Side chains at the interface of a minibinder and a carrier domain

The surface covered by this binder is mostly helical, with a few loop residues alongside, and it mixes exposed leucine and phenylalanine side chains with small polar ones. It belongs to a carrier domain-containing protein from Actinomycetes, and the binder is an 82-residue minibinder. All structures here, and all verdicts on whether a change strengthens, weakens or preserves binding, come from computation rather than measurement.

Target sequence: MLHSTGMTDQLMASPRSERRTVLEEIVVAEFKTALLMPDDEELPLEDSFFELGMTSLLLTMVKQRLEERLGRGISSTALFNQPTVERLTDHLASDVLADVFEAN

Starting binder sequence: SLEELLAANFEQFKEFVAGIYEAGEISPNSIFVVLDFARDALANRQTEFAPVLRKLLARFRDQIPDDAYDELSSIAEELEAI

In silico complex, binder last:
């Protein structure tokens, strides 16, 4: 079941070419919060979550917060098998939010 | 709350393990993930992980390196002792 939230409405209001970047910023913000990183520190997008210091508990928290912000369920299997911000963002764009990314 | 997060973490673990059974094999990445879950479970005294770990270990014994098997078995044993 697909749900629309203020965040998905914001993504759909953005030009298609900018949606991936906006989504990435959302994902980065949640990971920085979980890792207690300052907003101005650069998060490595291609490093494994586990190399960044994530644990299963922190990833569960990130998953819950992303689900709340996006109004969409995220597969636990997908999350743990896509262990970088870049890969997770790609999965969200192509699968979880495919409808949002195809909309005009 | 921590209690709600721990419960959600166990649900995530069960979902991840179900994916392993569906695949019919356990990959090195999946072994690493299972180890990470198990370590967190032990640290937080989540005894409910033990029977799930035991079944997983029994099913996929031949695909799990001895060092990972020994650690997971030790964790399950400690959880059962709580």
């Amino acid at each position: 079941m697909l749900h629309s939230t203020g965040m998905t409405d914001q993504l759909m209001a953005s030009p298609r070419s900018e949606r991936r970047t906006v989504l990435e910023e959302i994902v980065v913000a949640e990971f920085k919060t979980a890792l207690l990183m300052p907003d101005d520190e650069e998060l490595p997008l291609e490093d494994s979550f586990f190399e960044l210091g994530m644990t299963s508990l922190l990833l569960t928290m990130v998953k819950q917060r992303l689900e709340e912000r996006l109004g969409r369920g995220i597969s636990s299997t997908a999350l743990f098998n896509q262990p970088t911000v870049e890969r997770l963002t790609d999965h969200l764009a192509s699968d979880v939010l495919a409808d949002v990314f195809e909309a005009n | 709350s921590l209690e709600e997060l721990l419960a959600a973490n166990f649900e995530q673990f069960k979902e991840f393990v179900a994916g392993i059974y569906e695949a019919g094999e356990i990959s090195p990445n999946s072994i690493f993930v299972v180890l990470d879950f198990a370590r967190d479970a032990l640290a937080n005294r989540q005894t409910e992980f033990a029977p799930v770990l035991r079944k997983l270990l029994a099913r996929f014994r031949d695909q799990i390196p001895d060092d990972a098997y020994d650690e997971l078995s030790s964790i399950a044993e400690e959880l059962e002792a709580i």

On the binder's first helix, Leu5, Leu6 and Asn9 gather around target Leu57, Gln12 and Glu15 hydrogen-bond to target Ser76, and Phe16 touches target Phe80. The second helix meets Phe80 with Val33 and Phe37, and hydrogen-bonds to the backbone of target Ser56 through Asp36 and Asp40. Throughout, residues numbered below 50 are the binder's, and the rest are the target's. Each mutant is made from, and compared with, the template, meaning the best design so far.

With Leu6→Phe/Phe16→Arg, the predicted affinity of the binder for the target falls sharply. In the template, Leu6 touches target Leu57, and Phe16 lies against Thr77 and Phe80. The mutant cannot be placed reliably, so its contacts are unknown. A charge beside Phe80 may be costly, but either substitution could be responsible.

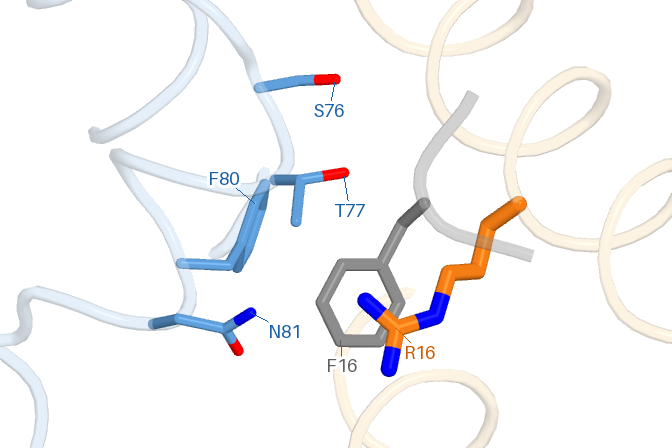
Phe16→Arg near target Ser76, Thr77, Phe80 and Asn81, with the old side chain gray, the new one orange and target residues blue. In every panel, a dashed line is a polar contact in that particular model; the text goes by what most predictions agree on, which may be fewer bonds.

The Gln12→Val form of the binder is predicted to grip the target more tightly. Glutamine reaches target Thr60 and Lys63 and hydrogen-bonds to Ser76, whereas valine rests against Phe80. A compact side chain beside that ring appears to be worth more than the lost hydrogen bonds. This mutant becomes the template.

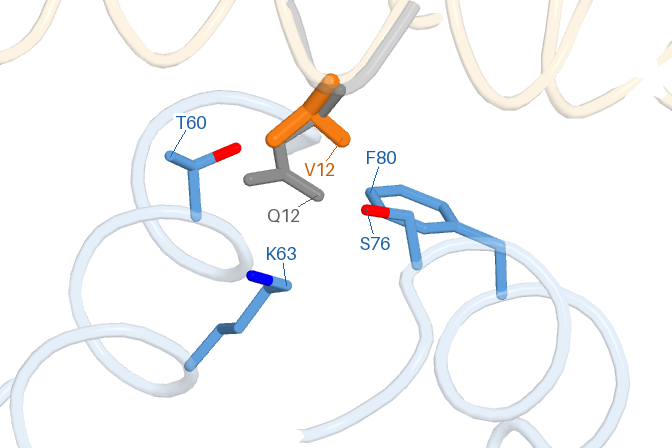
Gln12→Val among target Thr60, Lys63, Ser76 and Phe80.

Provided Asn9→His is present, the binder's hold on the target is expected to tighten greatly. Asparagine hydrogen-bonds to target Thr60. Histidine bonds to Ser56 instead and lies against both Ser56 and Leu57. Its ring offers polar nitrogens and a flat face, which plausibly suits a hydroxyl next to a leucine. His9 is carried forward.

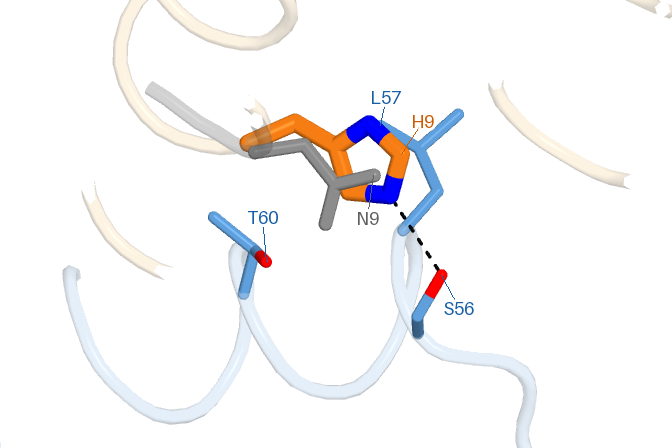
Asn9→His beside target Ser56, Leu57 and Thr60.

For binding to the target, His9→Phe/Asn29→Met is predicted to be detrimental. Phe9 covers target Ser56, Leu57 and Thr60 but cannot make histidine's hydrogen bond. Met29 exchanges a bond to Asn81 for nonpolar contact with Phe50 and Pro83, and binder Asp40 loses its bond to the Ser56 backbone. The added packing apparently does not repay these polar losses.

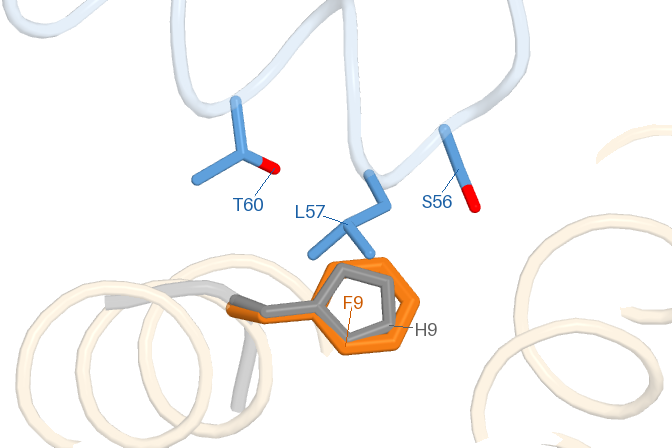
His9→Phe with target Ser56, Leu57 and Thr60.

With Leu6→Arg/Glu15→Gln, the computed affinity falls. Arg6 gives up leucine's contact with target Leu57 and finds no lasting partner, while Gln15 bonds to Ser76 as glutamate does. Binder Asp36 also loses a hydrogen bond to Ser56. The contacts cast suspicion on position 6, although removing the charge at 15 may matter too.

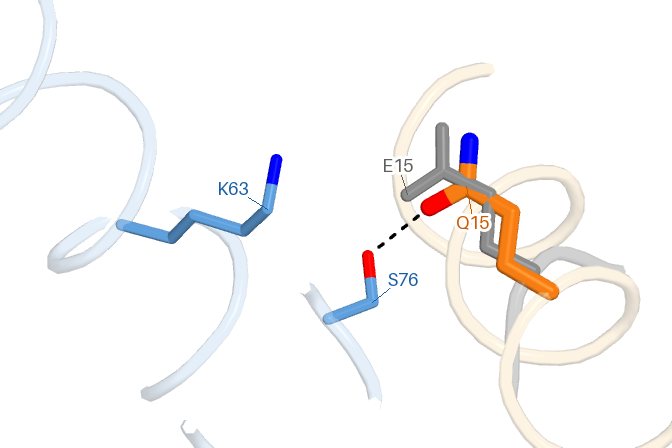
Glu15→Gln near target Lys63 and Ser76.

The Phe16→Ile/Asp40→Glu form is modelled as gripping the target more tightly. Ile16 keeps contact with target Phe80 and adds Ser76. The longer Glu40 lies along Thr55 and Leu57, in place of aspartate's hydrogen bonds to Thr55, Ser56 and Leu57. Better packing may explain the gain, but neither substitution can be credited alone. Both enter the template.

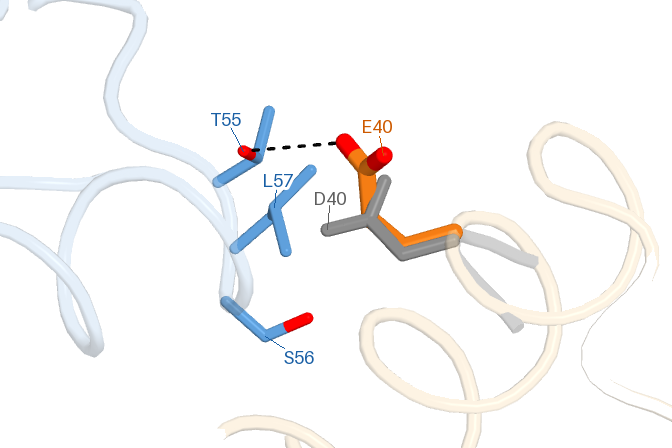
Asp40→Glu beside target Thr55, Ser56 and Leu57.

Provided Ile16→Tyr/Asn29→His is present, the predicted hold tightens. Where isoleucine touches target Ser76 and Phe80, tyrosine spans Thr77, Phe80 and Asn81 and hydrogen-bonds to Asn81. His29 trades asparagine's bond to Asn81 for one to the Phe80 backbone, and leans on Asn81 and Pro83. Rings bearing polar groups seem well matched to this partly aromatic, partly polar patch, and both are kept.

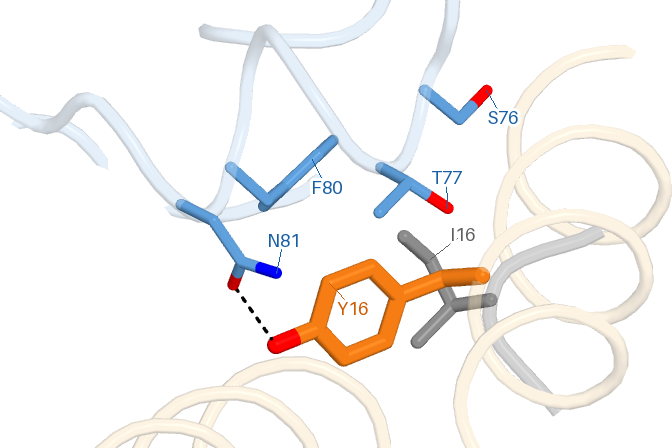
Ile16→Tyr with target Ser76, Thr77, Phe80 and Asn81.

For predicted binding, Val12→Leu/Phe32→Val is detrimental. Leu12 retains valine's contacts in this template, target Lys63 and Phe80, and adds Thr60 and Ser76. Val32, however, no longer holds the contact with Phe50 that phenylalanine makes. Losing that aromatic pairing is a likely cost, though the larger residue at 12 may contribute.

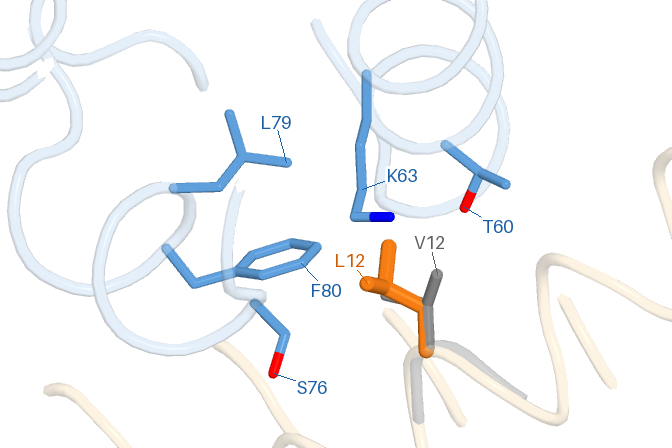
Val12→Leu among target Thr60, Lys63, Ser76, Leu79 and Phe80.

With Asn44→Phe, the modelled affinity stays about where it was. Asparagine, on the second helix, only grazes target Leu57, while phenylalanine settles against it. Several binder residues already cover that leucine, so another may add little. The template keeps Asn44.

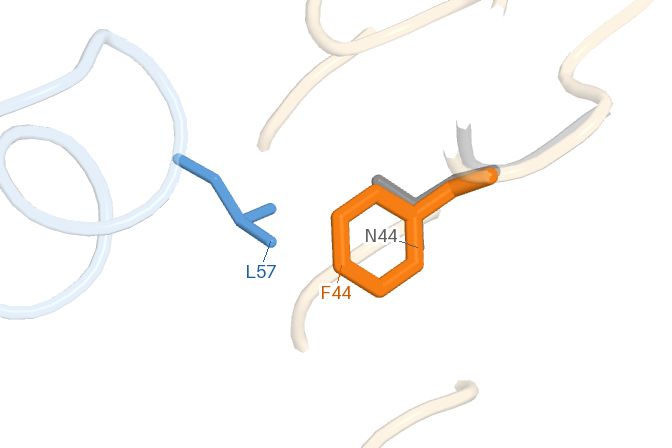
Asn44→Phe next to target Leu57.

The Ala8→Leu/His9→Arg form is expected to grip the target less tightly. Leu8 makes firm contact with target Thr60 and Gln64, which alanine scarcely reaches. Arg9 preserves histidine's contacts, including the bond to Ser56, and adds Thr60, while binder Glu40 gains hydrogen bonds. These contacts do not explain the decline.

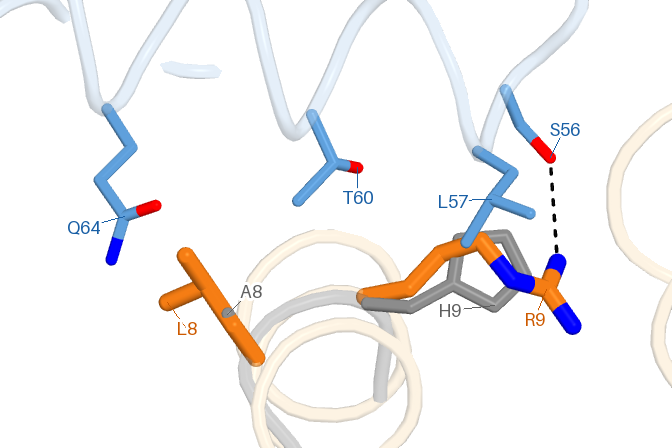
Ala8→Leu/His9→Arg with target Ser56, Leu57, Thr60 and Gln64.

Once Tyr16→Asp is present, the binder's hold is predicted to loosen. Aspartate keeps none of tyrosine's contacts with target Thr77, Phe80 and Asn81, and binder Glu15 and His29 lose some of theirs. This single substitution suggests that a short, charged side chain cannot cover the patch that the ring does.

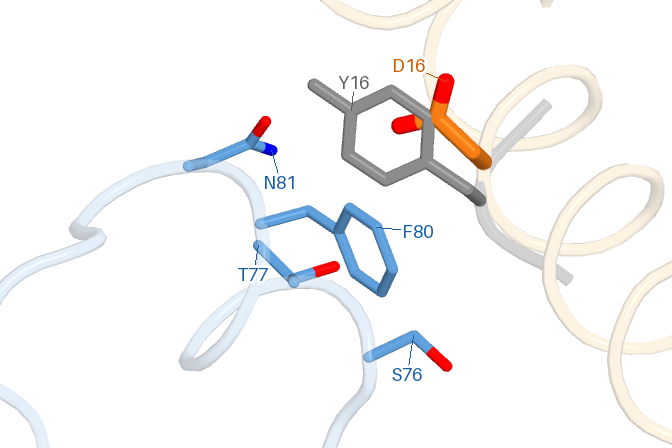
Tyr16→Asp near target Ser76, Thr77, Phe80 and Asn81.

For binding to the target, Ala8→Leu/Phe37→Tyr is computed to be detrimental. Leu8 again reaches target Thr60 and Gln64, and Tyr37 touches Ser56 and Phe80 just as phenylalanine does, but binder Val12 loses Phe80. The new hydroxyl gains no hydrogen bond to the target and may be awkward to bury. Leu8 cannot be cleared, however, since both mutants containing it fare worse.

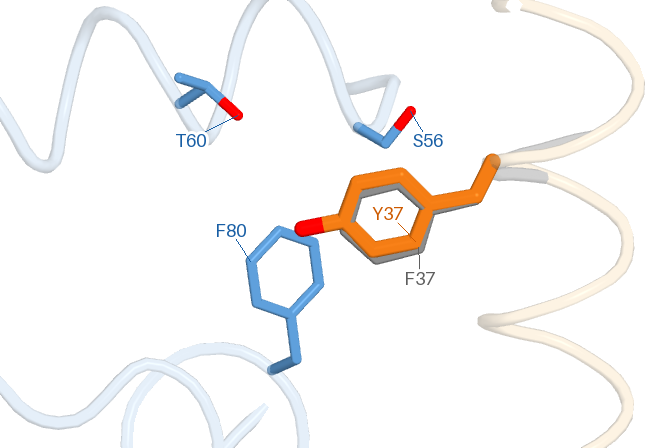
Phe37→Tyr among target Ser56, Thr60 and Phe80.

With Glu40→Arg, the predicted affinity is essentially unchanged. In this template, glutamate hydrogen-bonds to target Thr55 and lies along Thr55 and Leu57, whereas arginine only touches Thr55. Tolerance of a charge reversal suggests that an acid is not essential here. Glu40 stays.

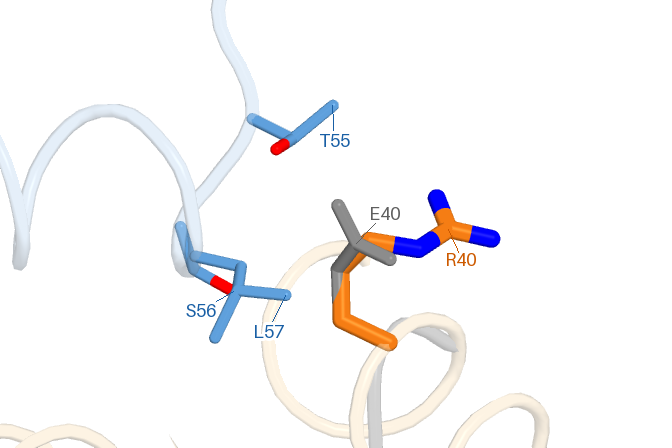
Glu40→Arg beside target Thr55, Ser56 and Leu57.

The His29→Tyr/Phe37→Tyr form is predicted to grip far less tightly. Tyr29 keeps the bond to the target Phe80 backbone but loses Asn81 and Pro83, while Tyr37 retains phenylalanine's partners. On the first helix, Glu15 loses part of its contact with Ser76, and Tyr16 leaves Thr77. The two larger rings may disturb how both helices sit, though their shares cannot be separated.

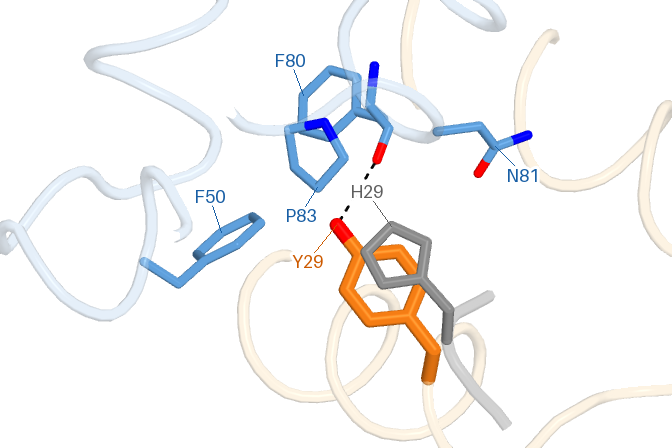
His29→Tyr with target Phe50, Phe80, Asn81 and Pro83.

When Leu5→Ile/Leu6→Trp is present, the modelled hold stays about the same. Ile5 keeps target Leu57 and Met61 but drops Thr60, and Trp6 merely brushes Leu57, on which leucine rests. This end of the first helix seems to tolerate some exchange of hydrophobic shapes. The template retains both leucines.

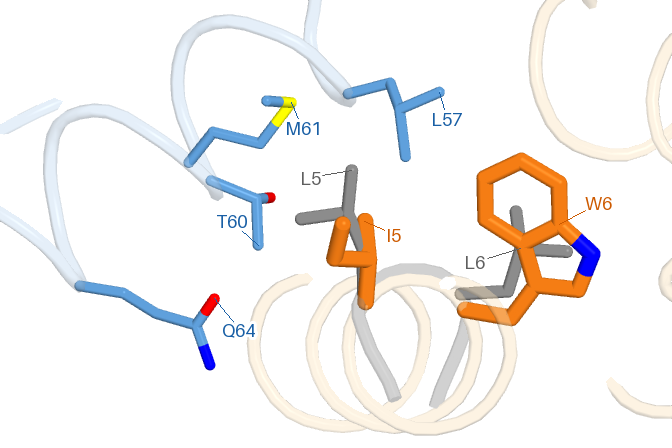
Leu5→Ile/Leu6→Trp near target Leu57, Thr60, Met61 and Gln64.

For predicted binding, Val12→Thr is neutral. Threonine loses target Lys63 but stays against Phe80, and binder Tyr16 picks up Ser76. Threonine and valine share a small, branched shape, which may matter more here than being strictly nonpolar. Val12 remains.

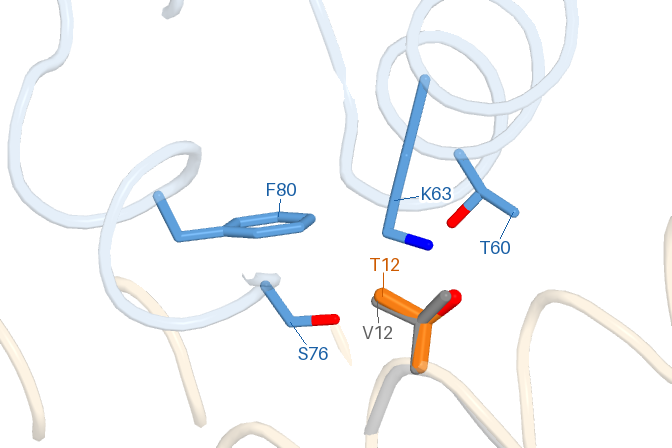
Val12→Thr among target Thr60, Lys63, Ser76 and Phe80.

With Val12→Trp/Asp36→Leu, the computed affinity falls. Trp12 adds target Leu59, Thr60, Ser76 and Leu79 to valine's contacts and bonds to the Ser76 backbone. Leu36 meets Phe50 and Phe80 but forfeits aspartate's hydrogen bonds to Ser56, and binder Tyr16 parts from Asn81. Crowding at 12, the missing polar anchor at 36, or both may outweigh the broader contact.

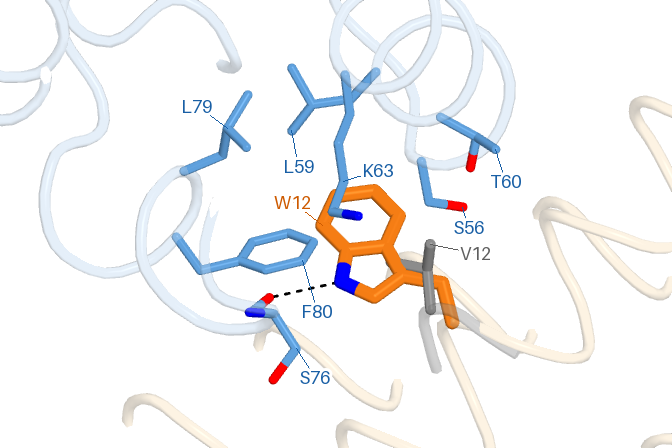
Val12→Trp with target residues including Leu59, Thr60, Lys63, Ser76, Leu79 and Phe80.

The Val33→Phe form is expected to grip the target much less tightly. Both side chains touch target Phe80, so the ring wins no new partner, while binder Tyr16 loses Thr77 and Asn81, hydrogen bond included. The likely reading is that space at 33 is limited, and extra bulk displaces neighbouring contacts.

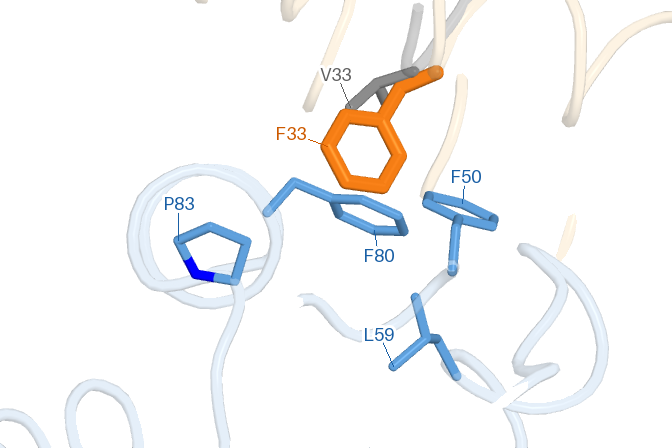
Val33→Phe among target Phe50, Leu59, Phe80 and Pro83.

Once Tyr16→Gly is present, the predicted hold loosens greatly. Glycine hardly reaches the patch that tyrosine covers. Binder Val12 also loses target Phe80, and Glu15 and His29 lose their bonds to the target backbone. The side chain at 16 probably supports its neighbours, and glycine may additionally destabilize the helix.

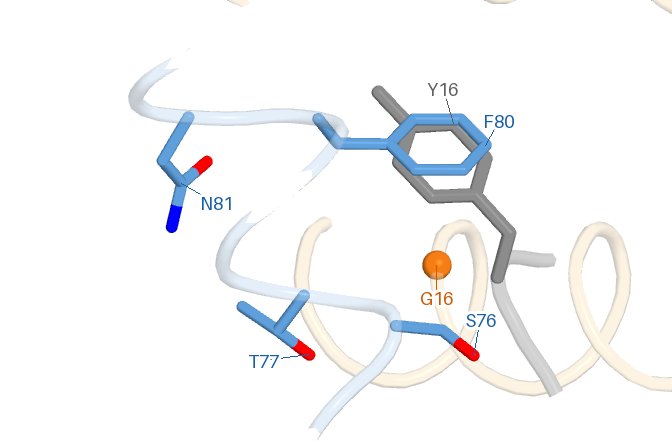
Tyr16→Gly near target Ser76, Thr77, Phe80 and Asn81.

The best design overall is the template carrying Asn9→His/Gln12→Val/Phe16→Tyr/Asn29→His/Asp40→Glu. It is predicted to bind far better than the starting binder, and its interface is modelled with confidence.

Final binder sequence: SLEELLAAHFEVFKEYVAGIYEAGEISPHSIFVVLDFAREALANRQTEFAPVLRKLLARFRDQIPDDAYDELSSIAEELEAI

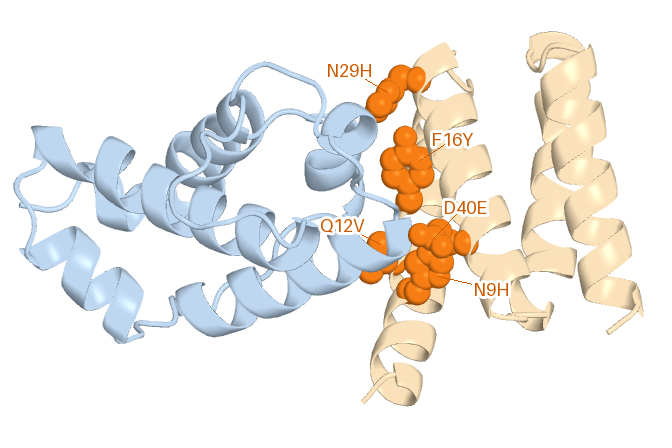
The whole final complex, with the target pale blue, the binder pale orange and side chains that differ from the start as orange spheres.

The predictions favor a binder that surrounds target Phe80 with closely fitting side chains. That means a small branched residue at 12, valine or threonine, with valine at 33 and probably phenylalanine at 37. Tyr16 and His29 together extend this cover to target Asn81 and Pro83 and add hydrogen bonds, while Phe32 appears worth keeping against target Phe50.

Around target Ser56, they favor hydrogen-bonding partners, most clearly His9 and probably Asp36. Near target Leu57 there is more freedom, since positions 5 and 6 accept another hydrophobic pair, 40 accepts a long side chain of either charge, and 44 gains nothing evident from a ring.

The clearest things to avoid are a bulky ring at 33 and glycine or aspartate at 16. Tyrosine at 37, larger residues at 12 and nonpolar replacements at 9, 29 or 36 are also suspect, though only on evidence from paired substitutions. Touching more of this target is not enough, and the predictions favor side chains that fit while leaving their neighbours' contacts intact.